User: The target is nitroreductase from Mycolicibacter engbaekii: MTRAVNGVLTRRIRRGGRLLGNTYGLVLTTVGRRTGTLRSTPVSYFPDGDGRWLIVASAAGAPKNPAWFFNLAAHPDKVQIELPDRTVAVRAEQLHGHQRDVAWQQISSTSKLFQRYAQKTDRELPVILLTEQRAAQES

The starting nanobody, numbered sequentially, is: QVQLVESGGGLVQSGDSLRLSCTASGRSVRFDFRGWYRQAPGKRRELVADISSSGTIKYADSVKGRFTISRDNTKDTVYLQMNSLKPEDTAVYYCNALNFNEKQAYWGKGTQVTVSS

Co-folded model of the target and the binder:
């Protein structure tokens, strides 16, 4: 996704607008696995209850996972999301097995776009759960 | 405007210890994470250790049990105690700090650590 397209989509998210396929959007900020620099990209998300968001490493059905997938794998506790109304620190977890299957059923039942992405590729699209992160408290 | 300055690198023998320091100066900025990366010749830069603002610590598997990260917030300084050094630890060590609200990563210029066998 180009820098110019990311800028447009980021502004749309901040205004409360929807992304391609009428999906909810968030701006995902990750730490580069190699560089240690912050990277931000707009991503569709699917709600999963309070303080929980699902995202899919679809890359629009491309054969390789997007860069942010590898960044999350390297630094799963250094993640921030921006929603229209707030910015939230989250921890990332890739879902596997039954958990992944349940989440994918939820996603695919609500989004024909993401069904089509899965059909374009042989790779199993990673499903990532983002959970609101609370700092360890000194008390 | 924000500067990170490393110190403590050098040439040592296998089995020796070194302590790296990283002091932040300039504009007062809160950091969500502070830590250390290293880059050996011909290799990619890799995380060595970091500490979050809440005190949560993470180490690379290759240094667990040998390296200890700590901080002194009154001096705006983060330390890396490196014990039982191996030739494989030879690298330039970079101090790093992250501010998510500003979307900024800060880097020191690096300090060379060389461990001879």
């Amino acid at each position: 996704m180009t820098r110019a397209v990311n800028g447009v989509l980021t502004r749309r998210i901040r205004r409360g607008g929807r992304l391609l396929g009428n999906t909810y959007g968030l701006v995902l900020t990750t730490v580069g696995r190699r560089t240690g620099t912050l990277r931000s990209t707009p991503v569709s998300y699917f709600p999963d209850g309070d303080g929980r968001w699902l995202i899919v490493a679809s890359a629009a059905g491309a054969p390789k996972n997007p860069a942010w997938f590898f960044n999350l794998a390297a630094h799963p506790d250094k993640v921030q999301i921006e929603l229209p109304d707030r910015t939230v620190a989250v921890r990332a977890e890739q879902l596997h097995g039954h958990q992944r299957d349940v989440a994918w059923q939820q996603i695919s039942s609500t989004s024909k776009l993401f069904q089509r992405y899965a059909q374009k590729t042989d790779r199993e699209l990673p499903v990532i759960l983002l959970t609101e992160q609370r700092a360890a408290q000194e008390s | 405007q924000v500067q990170l300055v490393e110190s403590g690198g050098g040439l040592v023998q296998s089995g020796d210890s070194l302590r790296l320091s990283c002091t932040a100066s300039g504009r007062s900025v809160r950091f969500d994470f502070r830590g250390w990366y290293r880059q050996a010749p011909g290799k990619r830069r890799e995380l060595v250790a970091d500490i979050s603002s809440s005190g949560t610590i993470k180490y690379a598997d290759s240094v667990k049990g040998r390296f200890t990260i700590s901080r002194d917030n009154t001096k705006d300084t983060v330390y890396l105690q490196m014990n039982s050094l191996k030739p494989e630890d030879t690298a330039v060590y970079y101090c790093n700090a992250l501010n998510f609200n500003e979307k900024q990563a800060y880097w020191g210029k690096g300090t060379q650590v060389t461990v001879s066998s």

All structures and outcomes here are computed predictions, not laboratory measurements.

The first design makes F33W in the binder's CDR1 and K103A in CDR3. F33 rests against target K78, and K103 hydrogen-bonds to target T29. Is affinity expected to increase?

Advisor: No, a decrease is expected, and no reliable pose emerges. The lost hydrogen bond or the larger ring could be responsible. The starting design stays.

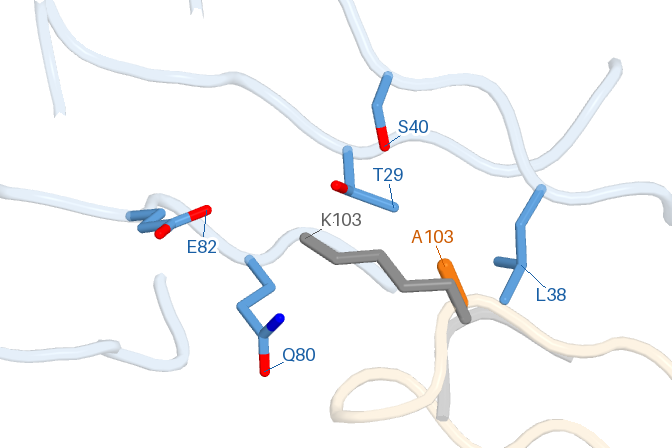
K103A near target T29, L38 and Q80, with the old side chain gray, the new one orange and target residues blue. The close-ups each come from a single predicted structure, whose polar contacts are dashed; the text goes by what most predictions agree on, which may be fewer bonds.

User: Next come F33W, F100L and A105S. In CDR3, F100 lies against target L38, K78, V79 and Q80, while A105 grazes G36, T37 and L38. True or false: this and the starting design are predicted to bind about equally?

Advisor: True. W33 touches target D77 and K78 and hydrogen-bonds to D77's backbone, L100's backbone bonds to Q80, and S105 bonds to G36's backbone. These gains may only offset the reduced packing at position 100. The starting design stays.

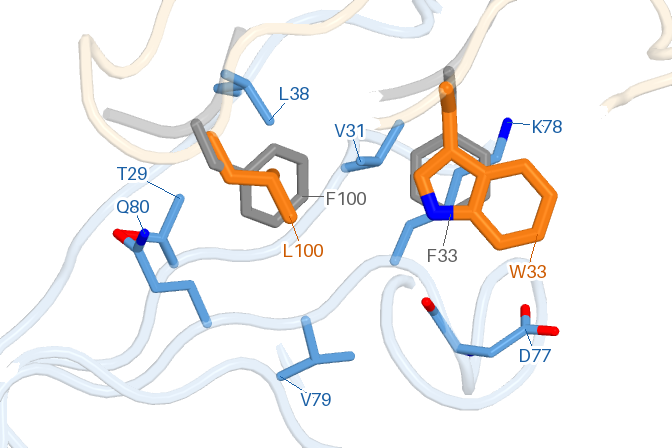
F100L and F33W near target D77, K78, V79 and Q80.

User: What is predicted for complex formation if F33W, F100L and K103A alter those same contacts together?

Advisor: It is predicted to be favoured, making this the best design so far. W33 lies against target D77 and K78, L100 against K78 and A89, and A103 skims T29, L38 and Q80. Binder L98 also gains contact with K78. Only F100L separates this from the first design, so leucine matters here, perhaps fitting where a rigid ring cannot.

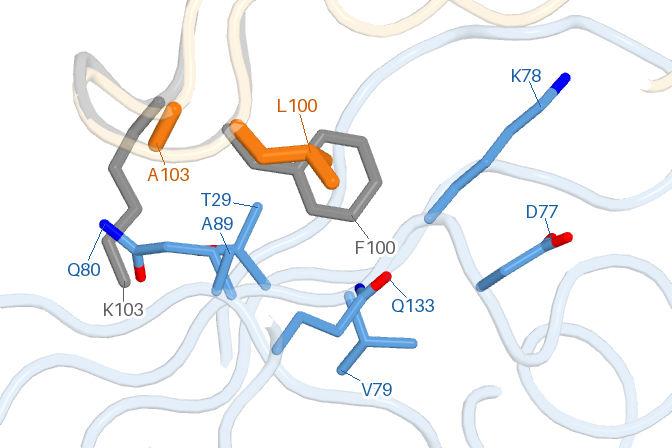
F100L and K103A near target T29, K78 and A89, with the old binder laid onto the new pose.

User: Building on that, take L100D and A105Y. L100 touches target K78 and A89, and A105 touches L38. Is higher affinity expected?

Advisor: No, a large decrease is expected, with no dependable pose. Aspartate may be too short and polar to replace leucine's packing, or tyrosine too bulky beside L38.

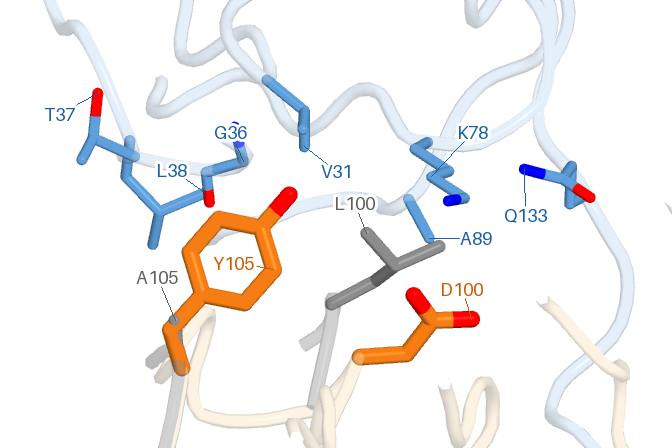
L100D and A105Y near target L38, K78 and A89, overlaid on the earlier pose.

User: Consider W33L, L100R and N101H. W33 contacts target D77 and K78, L100 contacts K78 and A89, and N101's backbone bonds to T87. Is it true that predicted binding matches the best design so far?

Advisor: False; it is predicted to be far worse, and the binder cannot be placed reliably. Arginine could be repelled by target K78, and leucine offers less surface than tryptophan, but no change is isolated.

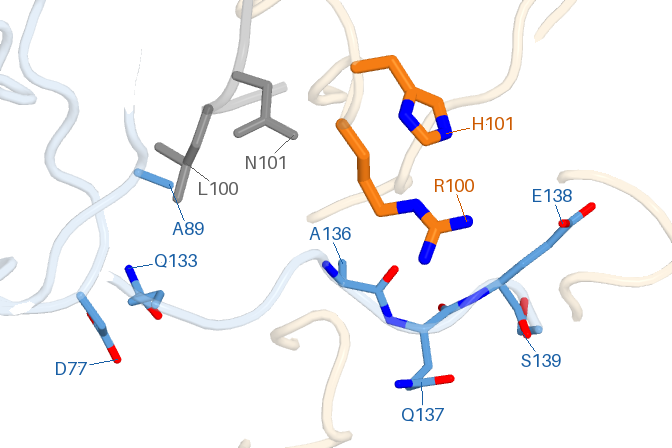
L100R and N101H near target D77, A89 and Q133, overlaid on the earlier pose.

User: Predict how W33D, L98W and A105W affect complex formation. W33 sits against target D77 and K78, CDR3's L98 against K78, and A105 against L38.

Advisor: It is predicted to be strongly disfavoured, without a trustworthy pose. Aspartate would bring negative charge near target D77, and two tryptophans may crowd the interface.

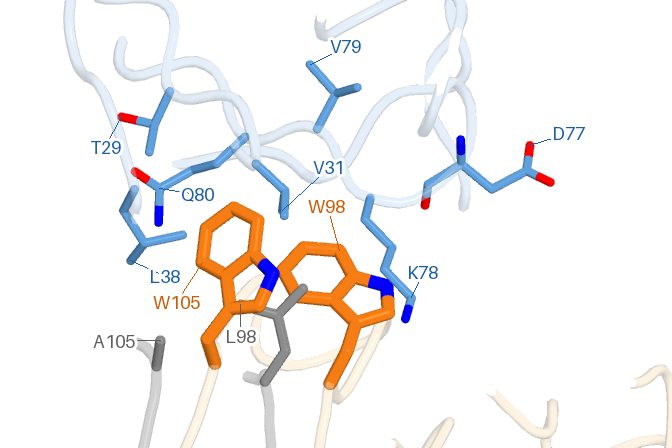
A105W and L98W near target V31, L38 and K78.

User: Are N101L and A105S expected to raise affinity? N101 has its backbone bond to target T87, and A105 touches L38.

Advisor: Yes, an increase is expected, and this becomes the best design so far. L101 lies along the target strand of T87, V88 and A89, and its backbone bonds to Q80. S105 still touches L38, and L100 gains V79. Leucine's nonpolar packing is a plausible cause, though serine's share is unresolved.

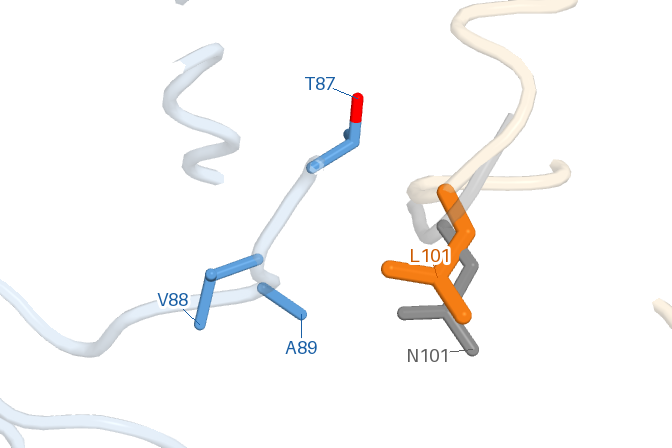
N101L near target T87, V88 and A89.

User: From there, try A103F and Q104L in CDR3. A103 skims target T29, L38 and Q80, and Q104 grazes L38. True or false: predicted binding stays about equal?

Advisor: False; it is predicted to be worse. F103 presses against all three target residues and L104 still only grazes L38, but L100 loses V79. The ring may nudge the loop out of place.

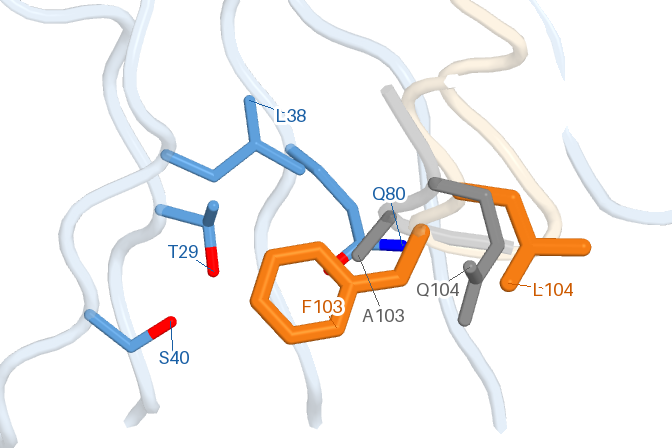
A103F and Q104L near target T29, L38 and Q80.

User: What do D50Y, K58L and L101V do to complex formation? In CDR2, D50 and K58 form salt bridges with target K78 and D77, respectively. L101 covers T87 to A89.

Advisor: It is predicted to be strongly disfavoured, with no settled pose. Removing both charge pairs is probably costly, and valine has less reach than leucine.

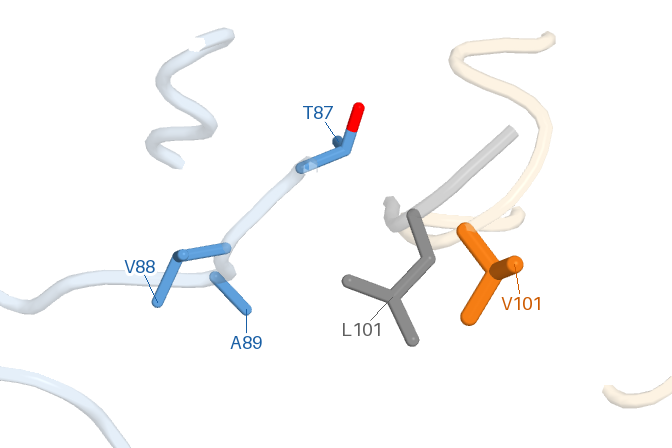
L101V near target T87, V88 and A89, overlaid on the earlier pose.

User: D32 in CDR1 has no consistent target contact. Is D32P expected to increase affinity?

Advisor: No, a large decrease is expected, and no reliable pose emerges. The contacts don't explain it; proline may distort the backbone next to binder W33.

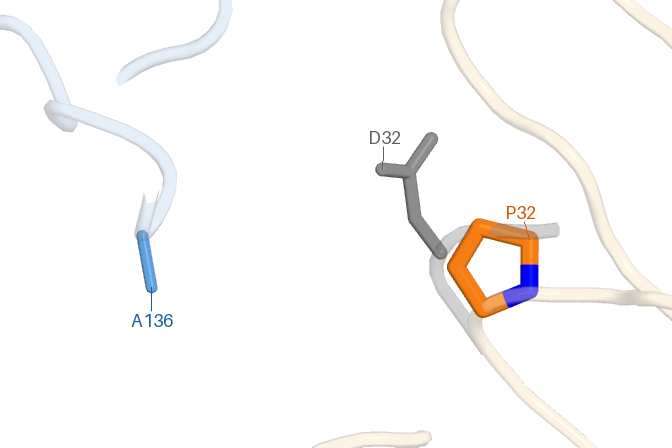
D32P near target A136.

User: Now take W33Q, S53M and L98F. W33 contacts target D77 and K78, CDR2's S53 brushes A136, and L98 contacts L38 and K78. Is roughly equal binding the prediction?

Advisor: No, far worse binding is predicted, with the pose uncertain. Glutamine lacks tryptophan's broad face, and phenylalanine may not fit between target L38 and K78, though any of the three could be responsible.

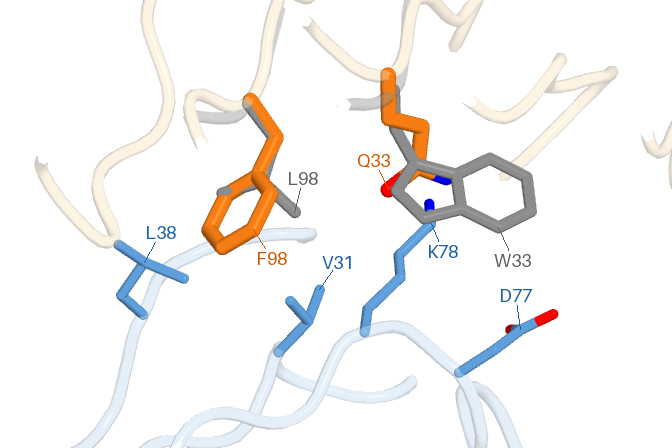
W33Q and L98F near target L38, D77 and K78, overlaid on the earlier pose.

User: Predict complex formation with K58Q, L98M and L100Y. K58 pairs with target D77, L98 touches L38 and K78, and L100 touches K78, V79, Q80 and A89.

Advisor: It is predicted to be strongly disfavoured, without a dependable pose. Losing the salt bridge, reshaping position 98 or returning a ring to position 100 could each contribute.

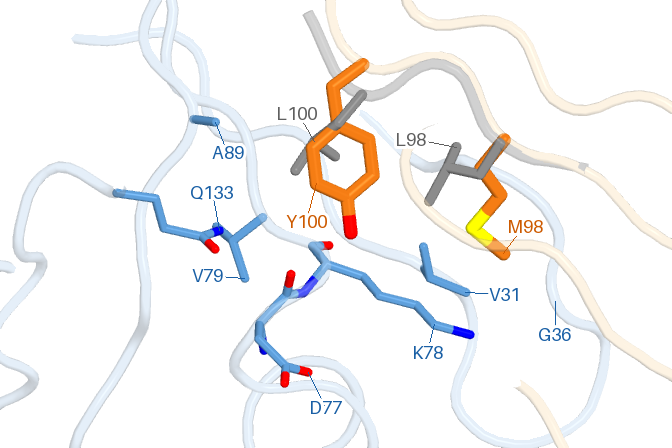
L100Y and L98M near target K78, V79 and A89, overlaid on the earlier pose.

User: Is A103V alone expected to increase affinity? A103 only skims target T29, L38 and Q80.

Advisor: No, a decrease is expected. V103 meets target L38, but binder L98 loses K78 and framework Y37 loses T35. As with phenylalanine, added bulk here seems to cost contacts elsewhere.

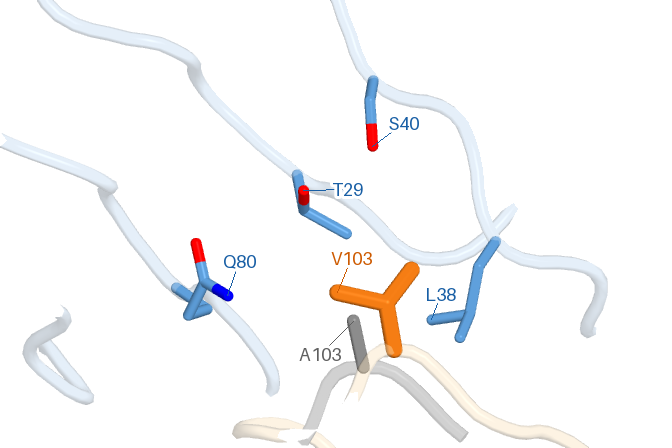
A103V near target T29, L38 and Q80.

User: Consider D50N, L101D and S105T. D50 pairs with target K78, L101 covers T87 to A89, and S105 touches L38. True or false: predicted binding is about unchanged?

Advisor: False; it is predicted to be far worse, with no reliable placement. Asparagine cannot keep the salt bridge, and aspartate probably suits the largely nonpolar strand poorly. Threonine's part is unknown.

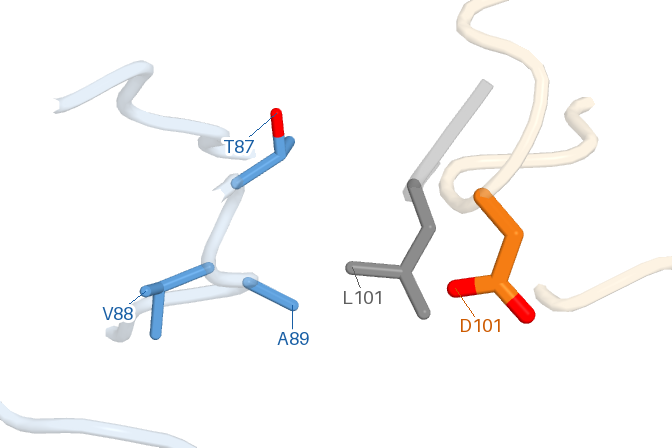
L101D near target T87, V88 and A89, overlaid on the earlier pose.

User: How do R30H and L98K affect complex formation? CDR1's R30 has no regular target contact, while L98 lies against target L38 and K78.

Advisor: It is predicted to be strongly disfavoured, and the pose is unresolved. Lysine is the likelier cause, putting positive charge beside target K78 in place of nonpolar packing.

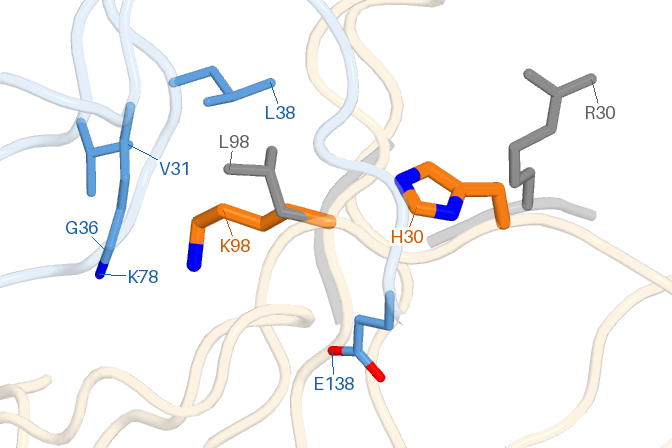
L98K and R30H near target L38, K78 and E138.

User: L100F restores the starting residue where leucine touches target K78, V79, Q80 and A89. Is an affinity increase expected?

Advisor: No, a large decrease is expected, with no trustworthy pose. This single change agrees with the earlier comparison: in these designs, leucine's smaller, branched shape seems to fit better than a ring.

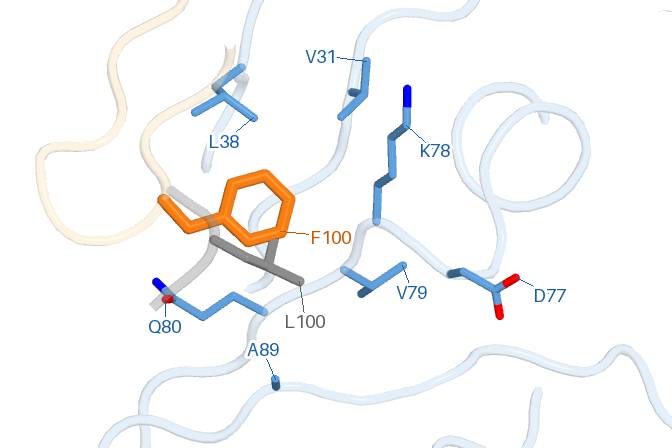
L100F near target K78, V79, Q80 and A89.

User: Take W33Y and L101G, where W33 contacts target D77 and K78 and L101 covers T87 to A89. Is predicted binding about equal to the best design so far?

Advisor: No, it is predicted to be far worse, with no settled pose. Glycine removes the side chain that covered the strand and may loosen CDR3, so tyrosine cannot be judged separately.

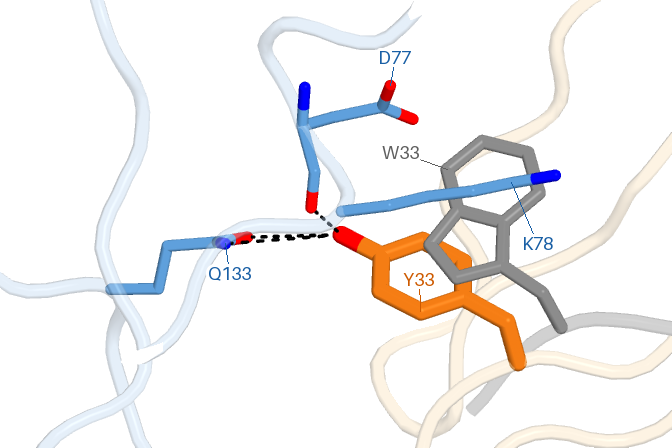
W33Y near target D77, K78 and Q133.

User: Predict the effect of N99A on complex formation. N99, in CDR3, makes no consistent target contact.

Advisor: It is predicted to be favoured, so the change is kept. A99 makes no consistent contact either, leaving the gain unexplained by its own contacts. It may help shape the loop between binder L98 and L100.

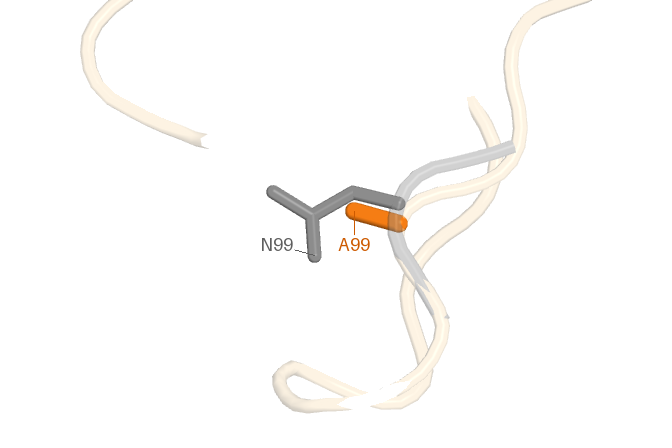
N99A, with no target residue close enough to be drawn.

User: Which design is best overall, and what does this target want?

Advisor: The best carries F33W, N99A, F100L, N101L, K103A and A105S, and is predicted to bind far better than the start, with a confidently modelled interface: QVQLVESGGGLVQSGDSLRLSCTASGRSVRFDWRGWYRQAPGKRRELVADISSSGTIKYADSVKGRFTISRDNTKDTVYLQMNSLKPEDTAVYYCNALALLEAQSYWGKGTQVTVSS

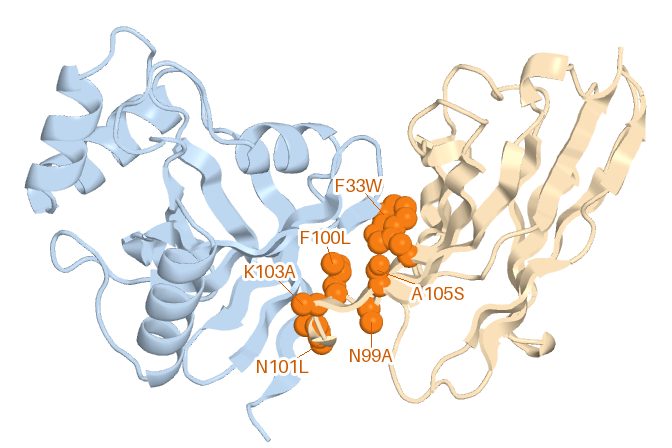
The final complex, with the target pale blue, the binder pale orange and side chains differing from the start as orange spheres.

The predictions favour surrounding the target's D77 and K78 loop. Binder W33 covers both residues, D50 and K58 supply opposite charges, and L98 lies between L38 and K78. Leucines at binder positions 100 and 101 cover target V79, V88 and A89, while their backbones hydrogen-bond to Q80. In the final model, binder D32 also pairs with target R134, and framework Y37, R45, L47 and W107 hold the target's R34 to T37 stretch.

They also favour small binder residues: alanine at 99 and 103, and serine or alanine at 105. Single changes argue against proline at 32, phenylalanine at 100 and valine at 103. Combined changes suggest, less firmly, avoiding charges at 98, 100 and 101, large rings at 98, 103 and 105, and loss of either CDR2 salt bridge.